# An antibody Fv against 2-phospho-L-lactate guanylyltransferase

An arginine flanked by leucines, in a loop of 2-phospho-L-lactate guanylyltransferase, is the most distinctive residue of this site. Its side chain offers both a charged tip and a long aliphatic stem. All structures and binding outcomes here are computed model predictions, not measured results.

Target sequence: MQATSYTYDPETRSGSVLLDDGTPVEFDAAAFDAGGLRLLRPGQRVRIETEGAGGSLRITLVTLQTL

Starting Fv: VH: EVQLVESGGGVVQPGRSLRLSCAASEFTFKGSYMHWVRQAPGKGLEWVALIWFRVDVKYYADSVKGRFTISRDNSKNTLYLQMNSLRAEDTAVYYCARDDLVDKDSGFYMDVWGQGTTVTVSS VL: EIVMTQSPAFMSATPGDKVNISCKASQDIFIDVNWYQQKPGEAAIFIIQEASKRTPGISPRFSGSGYGTDFTLTINNIESEDAAYYFCLQTLFIPSTFGGGTKVEIK

Folding the sequences together gives this model.
């Protein structure tokens, strides 16, 4: 699933992404660390993995979109 | 005037263990990633392990996974590398390095390195 | 993990030469390459940040360029003091990975 990086806090290693419809979804340090990135910059295209649906949607991995 | 000082290197036989230490002056490791990097004689640099000093987030190179353990003592501002089951290919100069994302806008990536400590594994 | 292919492994230069050292990443890493200088028995010195930004105190003879997968360190008007081992480091993905290094010798 693709999204766009919106916020990232390097102290907590957490942040948020925007889905393609503009919906913000938060990710925690575990999801960030699972993606193997050292940092994330706002506006970058990301690949996310998720569990659940609708209001229970949870990001389990965030990393950069591969070409 | 930030300095990192490695210690604990030596000459050991294969299968033995060593513990390396890295002590910092003039700053705390809190909020930093700290790294171990090694350089075999006449070879390039190889990343070995990292730890985020705030929490137990650790990563290892495949070549050392299961044999080496990175750890820290935040109260002593000291980074450790426990090296077990040493092999001849672990022979290298071992450096510690800082990656201080929290205190800088763009982050510094291995901006401070120690002088290195030499590990020789030979029969 | 990201493979950084650095070339050449060795070069010999004459004072005043322009020297180029290449690093190629196995995938897109945007601008997330650092360059370091290391003289024998010494700690590495951080010279270029984020592909192109010289760190404080580094001579303007050093410059970096590149984006994506192809990166270059350039040393203009090379001097005898520039004889060293140079290496790149990708800084986007954990683990950070090094190029194989380039030993620069000055005649």
């Amino acid at each position: 699933m693709q999204a766009t990086s919106y916020t990232y806090d390097p102290e907590t290693r957490s942040g948020s992404v925007l889905l393609d419809d503009g919906t913000p979804v938060e990710f925690d340090a575990a999801a960030f660390d699972a993606g193997g990135l050292r940092l994330l910059r706002p506006g970058q295209r990301v690949r996310i993995e998720t569990e659940g649906a609708g209001g229970s949607l949870r990001i389990t991995l965030v990393t950069l979109q591969t070409l | 005037e930030v300095q990192l000082v490695e210690s604990g290197g030596g000459v050991v036989q294969p299968g033995r263990s060593l513990r390396l230490s890295c002590a910092a002056s003039e700053f705390t490791f809190k909020g930093s990633y700290m790294h171990w990097v090694r350089q075999a004689p006449g070879k390039g640099l190889e990343w070995v392990a990292l730890i985020w000093f705030r929490v137990d987030v650790k990563y290892y190179a495949d070549s050392v996974k299961g044999r080496f353990t990175i750890s820290r003592d935040n109260s002593k501002n000291t980074l450790y590398l426990q090296m077990n089951s040493l092999r001849a290919e672990d022979t290298a100069v071992y450096y510690c390095a800082r990656d201080d994302l929290v205190d800088k806008d763009s982050g510094f990536y291995m901006d401070v390195w120690g002088q290195g400590t030499t590990v020789t594994v030979s029969s | 993990e990201i493979v950084m292919t650095q070339s050449p492994a060795f070069m010999s230069a004459t004072p005043g030469d322009k020297v180029n050292i290449s690093c190629k990443a196995s995938q897109d890493i945007f601008i997330d390459v650092n360059w370091y200088q290391q003289k024998p028995g010494e700690a590495a010195i951080f010279i270029i940040q984020e592909a192109s930004k010289r760190t404080p105190g580094i001579s303007p003879r050093f410059s970096g360029s590149g984006y994506g997968t192809d990166f270059t360190l350039t040393i203009n008007n090379i001097e005898s003091e520039d004889a060293a081992y140079y290496f790149c480091l990708q800084t986007l993905f954990i683990p950070s990975t090094f190029g194989g290094g380039t030993k620069v010798e000055i005649k």

That arginine is target R38. Binder residues are labelled heavy or light and numbered sequentially along each chain, not by an antibody scheme. Each mutant is compared with the parent, the best design so far.

## Across the heavy and light CDR loops

Heavy S to Y at position 106, in CDR-H3, together with light T to L at position 91, in CDR-L3, scores level with the parent. Neither the starting design nor this mutant is placed reliably on the target, so there are no contacts to compare. The parent stays.

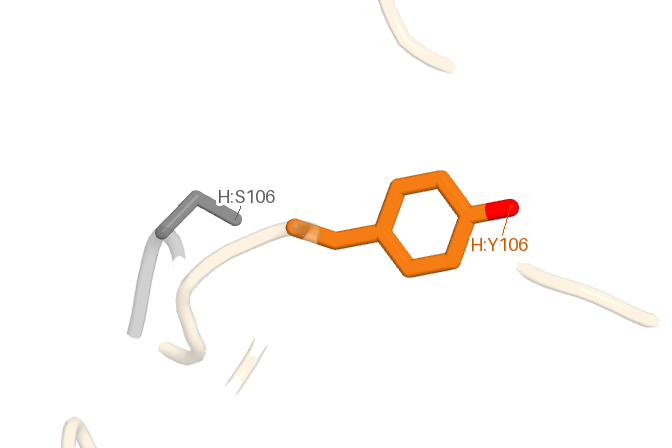
Heavy S to Y at position 106, with the old binder laid onto the new pose, the old side chain gray and the new orange; target residues, blue in close-ups, are too distant to draw here. Here and below, any dashes link polar atoms that lie close in one sampled model; the text goes by what most predictions agree on, which may be fewer bonds.

Heavy Y to F at position 109 makes no real difference to the score and is not kept. CDR-H3 loses a hydroxyl, and the pose remains uncertain.

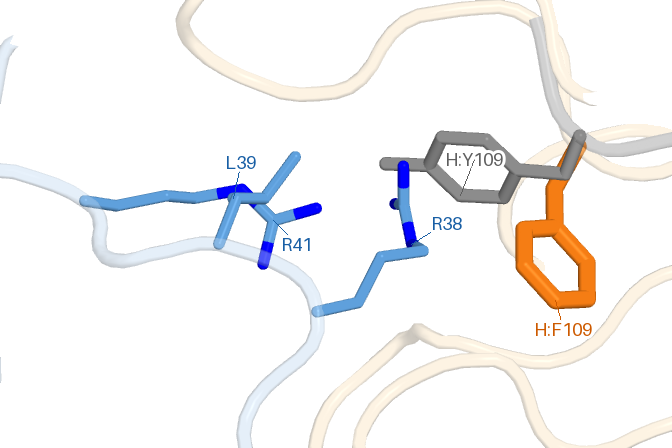
Heavy Y to F at position 109, with target R38, L39 and R41.

Light D to E at position 28 and D to W at position 32 are together expected to hurt, and are dropped. In CDR-L1, one acid lengthens and another becomes a bulky aromatic. Losing negative charge may suit an arginine-rich site poorly, but there is no dependable pose to check this against.

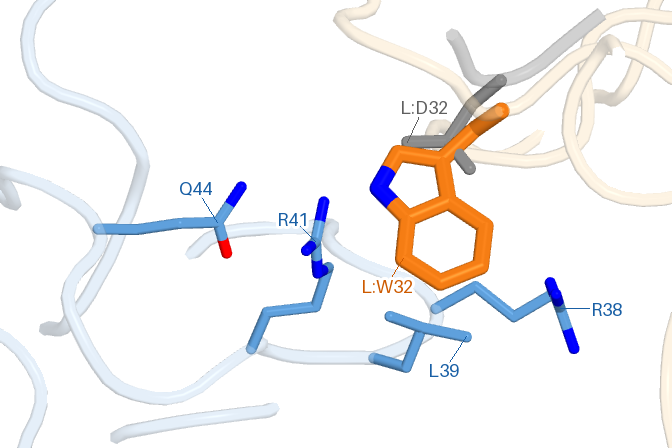
Light D to W at position 32, with target R38, L39, R41 and Q44.

Heavy V to F at position 57, paired with light L to Y at position 92, scores below the parent and is set aside. Aromatic rings replace aliphatic side chains in CDR-H2 and CDR-L3. With the placement unresolved, contacts cannot explain the decline.

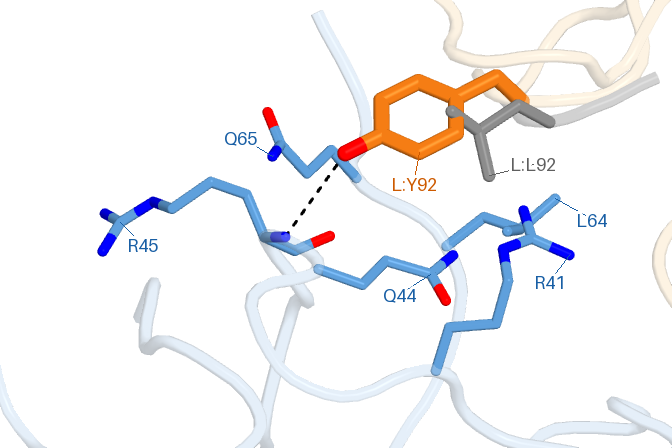
Light L to Y at position 92, the old binder overlaid on the new pose, with target R41, Q44 and L64.

Heavy Y to N at position 59 with light L to A at position 92 is neither favored nor disfavored. Contacts can be read in this mutant: the light A92 backbone hydrogen-bonds to the backbone of target R38, while heavy N59 in CDR-H2 finds no lasting partner. The parent is unchanged.

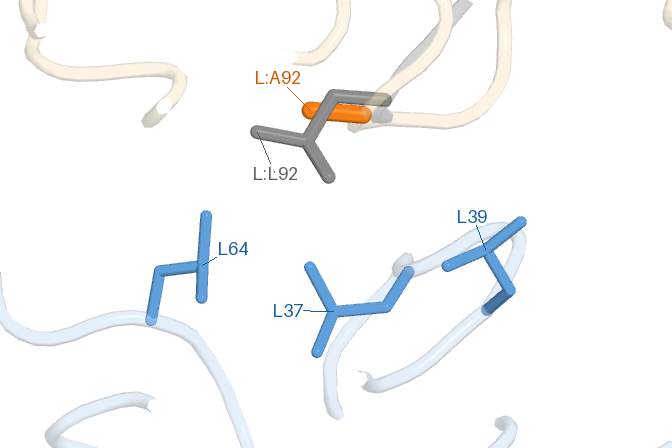
Light L to A at position 92, with target L37, L39 and L64.

Heavy V to I at position 57 scores about the same as the parent and is not adopted. The side chain grows by a carbon, and the placement is uncertain both before and after.

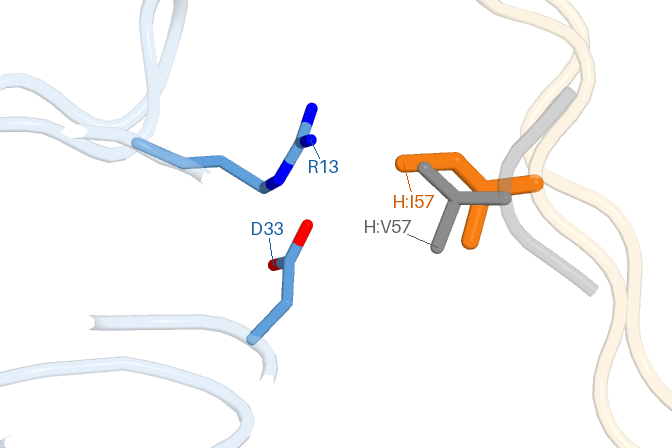
Heavy V to I at position 57, with target R13 and D33.

## CDR-H2 and the target's P10 to R13 stretch

Heavy W to R at position 52 is favored by the calculation, and this mutant becomes the parent. The Fv now takes a defined pose, with heavy R52 lying against target R13. Like charges would ordinarily repel, but arginines can stack their flat guanidinium groups. Such packing, or relief from the bulky indole, may account for the gain.

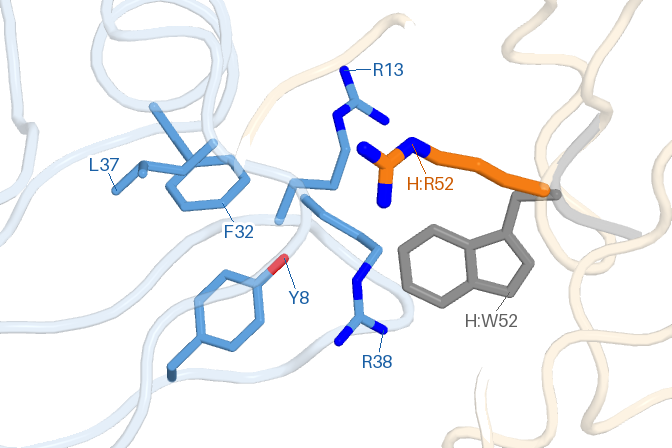
Heavy W to R at position 52, the old binder overlaid on the new pose, with target Y8, R13, F32, L37 and R38.

Heavy F to Y at position 53 plus L to W at position 101 leaves the score essentially where it is. Heavy F53 rests against target P10 and E11, whereas Y53 meets only E11. In CDR-H3, heavy L101 just grazes target P10, R38 and L39, while W101 settles against P10 and E11. The extra aromatic contact brings no net benefit, and neither substitution is retained.

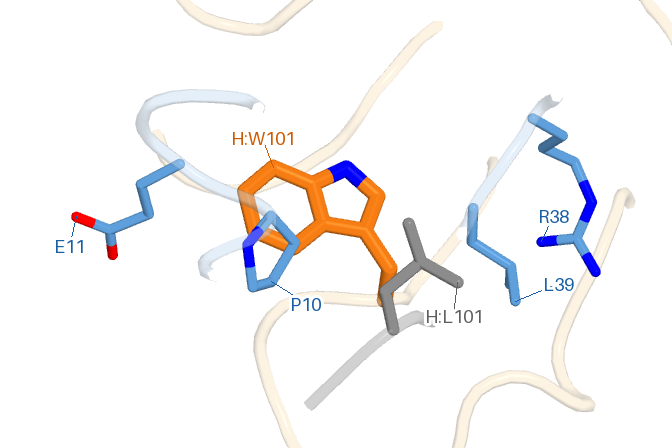
Heavy L to W at position 101, with target P10, E11, R38 and L39.

## Both chains around the R38 loop

A mutant combining heavy D to E at position 99, light F to Q at position 30 and light F to Y at position 93 scores above the parent. Heavy E99 in CDR-H3 preserves the aspartate's salt bridge to target R38 with a longer reach. Light position 30, in CDR-L1, trades nonpolar contact with target L64 for hydrogen bonds to R41 and Q44. Light Y93 in CDR-L3 lies on target L37, as the phenylalanine does. The new polar bonds are a plausible cause, though no substitution is isolated. All three carry forward.

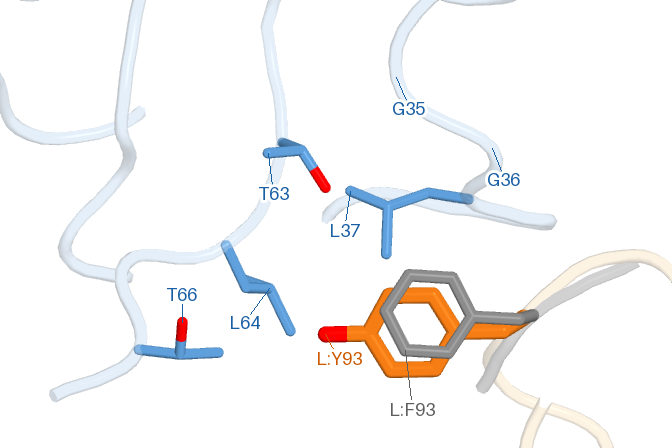
Light F to Y at position 93, with target G36, L37, T63 and L64.

Heavy Y to H at position 33, light L to I at position 92 and light I to T at position 94 are together strongly disfavored. In the parent, heavy Y33 of CDR-H1 hydrogen-bonds to the target P10 backbone. Light L92 nestles against target L37 and L64, light I94 leans on R38, and their backbones bond to those of R38 and G36, respectively. The mutant loses its defined pose and is discarded. Beta-branching at light 92 or polarity at light 94 might upset this arrangement, but the effects cannot be separated.

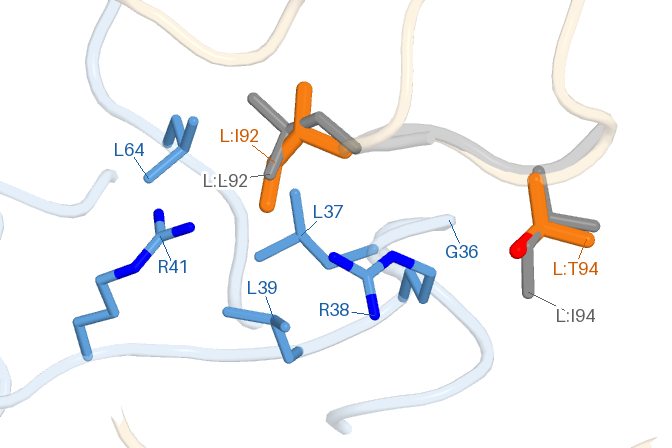
Light L to I at position 92 and I to T at position 94, with target G36, L37, R38 and L64.

## The heavy loops between E11 and R38

Heavy V to G at position 55 with L to R at position 101 is far superior by the score and gives the next parent. Neither old side chain holds a persistent target contact, nor does the glycine, and heavy R101 brings positive charge near target R38. These local contacts do not explain so large a gain. Elsewhere, heavy L50 now meets target R38, and heavy R52 exchanges its packing against R13 for a hydrogen bond to the E11 backbone. The loops may be reseating, perhaps helped by glycine's flexibility in CDR-H2.

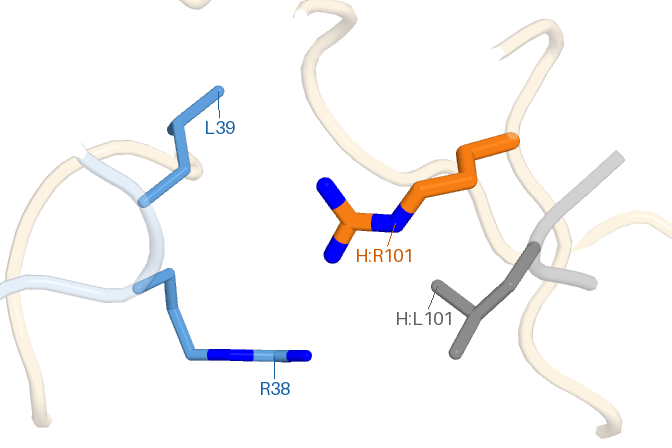
Heavy L to R at position 101, the old binder overlaid on the new pose, with target R38 and L39.

Heavy Y to H at position 33 and F to K at position 53 are jointly expected to help, and both are kept. Heavy Y33, which in this parent sits against target R38, gives way to a histidine that only brushes it. Heavy F53 hardly reaches target E11, but K53 forms a salt bridge with it. That pairing probably outweighs the reduced packing, although neither change is tested alone. Heavy H33 also appears in the earlier mutant that loses its pose, which casts suspicion on the light substitutions there.

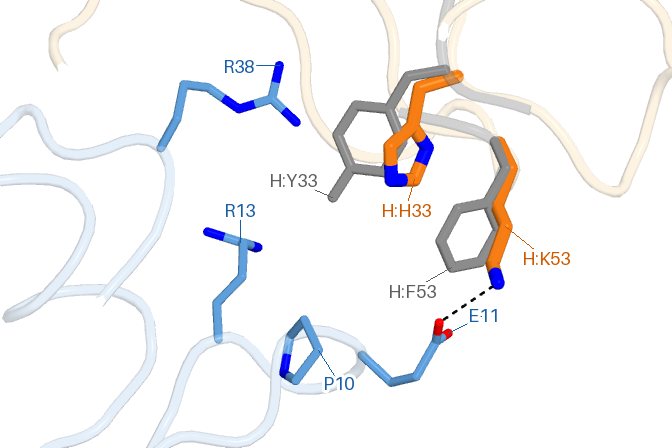
Heavy Y to H at position 33 and F to K at position 53, with target P10, E11, R13 and R38.

## CDR-L3 along the target's G36 to L39 segment

Light T to R at position 91 scores far below the parent and is rejected. The small threonine skims target R38, whereas the arginine puts a like charge beside it. Light L92 gains contact with target L39, but heavy R101 is no longer near R38, heavy K104 leaves P10, and heavy D105 loses its backbone hydrogen bond to R41. Bulk and repulsion here likely displace CDR-H3.

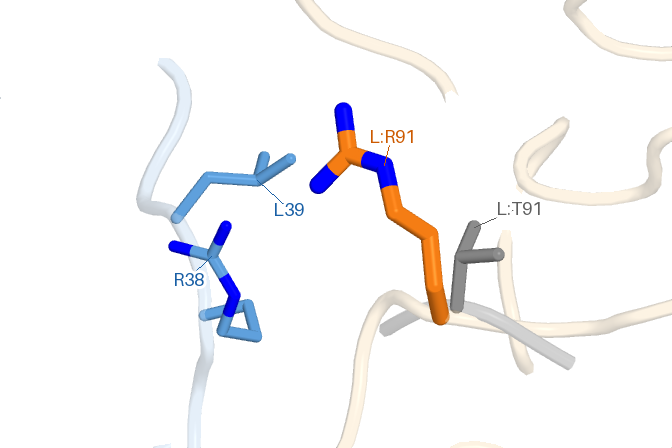
Light T to R at position 91, with target R38 and L39.

Heavy F to Y at position 108 with light Y to F at position 93 is inferior by the score, so the parent stands. One ring gains a hydroxyl and the other loses one. Heavy 108 still lies against target R38 and light 93 against L37, while light L92 adds contact with L39. The contacts offer no clear reason for the drop.

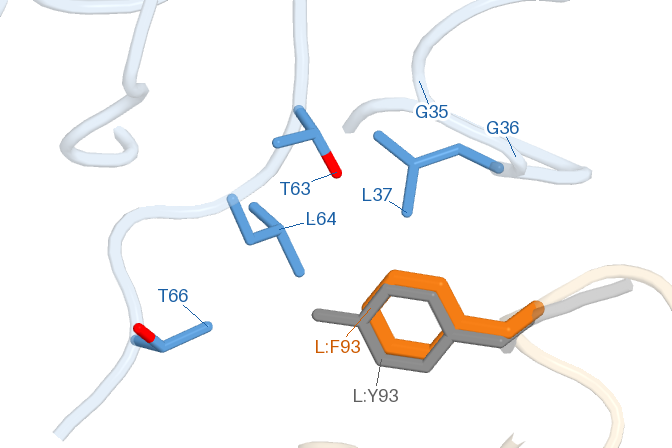
Light Y to F at position 93, with target G36, L37, T63 and L64.

Light L to F at position 92, Y to F at position 93 and I to V at position 94 are collectively expected to hurt a great deal. The backbone bonds and local packing survive, with light F92 also reaching target L39 and light V94 also resting on G36. Farther away, heavy V57 parts from target R13, and light Q30 loses its hydrogen bond to Q44. A reshaped CDR-L3 may shift the Fv at the expense of those contacts. None of these substitutions is kept.

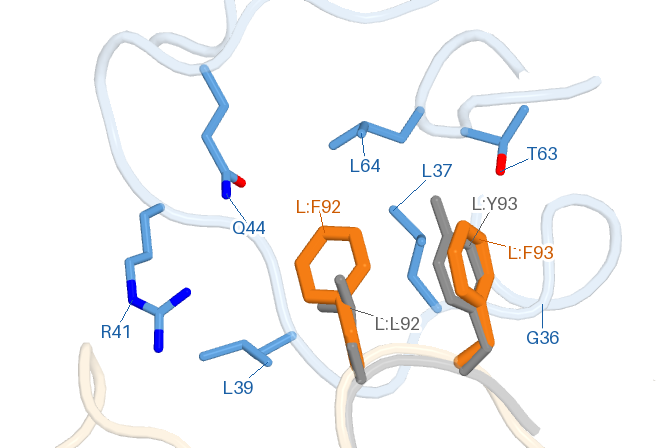
Light L to F at position 92 and Y to F at position 93, with target L37, L39, Q44 and L64.

## The whole interface

The best design overall carries heavy H33, R52, K53, G55, E99 and R101 with light Q30 and Y93. It scores far above the start, and its interface is predicted with confidence.

Final Fv: VH: EVQLVESGGGVVQPGRSLRLSCAASEFTFKGSHMHWVRQAPGKGLEWVALIRKRGDVKYYADSVKGRFTISRDNSKNTLYLQMNSLRAEDTAVYYCAREDRVDKDSGFYMDVWGQGTTVTVSS VL: EIVMTQSPAFMSATPGDKVNISCKASQDIQIDVNWYQQKPGEAAIFIIQEASKRTPGISPRFSGSGYGTDFTLTINNIESEDAAYYFCLQTLYIPSTFGGGTKVEIK

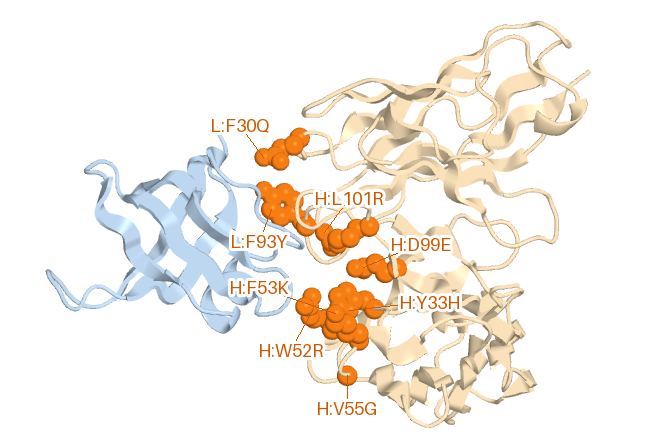
The final complex, with the target pale blue, the binder pale orange and side chains that differ from the start as orange spheres.

The predictions favor a binder that surrounds target R38, with an acid at heavy 99 for its charge and hydrophobic side chains at heavy 50, heavy 108 and light 94 for packing. The backbones of light 92 and 94 pair with the target loop, while light L92 covers target L37 and L64 and light Y93 adds a ring against L37.

Around this core, the favored design largely complements the target's polar groups. Light D32 and E50 form salt bridges with target R41, and heavy K53 and R54 do so with target E11. Light Q30 hydrogen-bonds to target Q44, and heavy Y59 to target D33. At heavy 52, arginine is preferred over tryptophan, lying along target R13 and bonding to the P10 backbone. Heavy G55 and R101 are favored as a pair, so the cost of like charge near R38 appears to depend on its placement.

The calculation argues most directly against arginine at light 91. It also disfavors mutants with an aromatic or isoleucine at light 92, a return to phenylalanine at light 93, a smaller residue at light 94 or tryptophan at light 32, though each of these is seen only alongside other substitutions.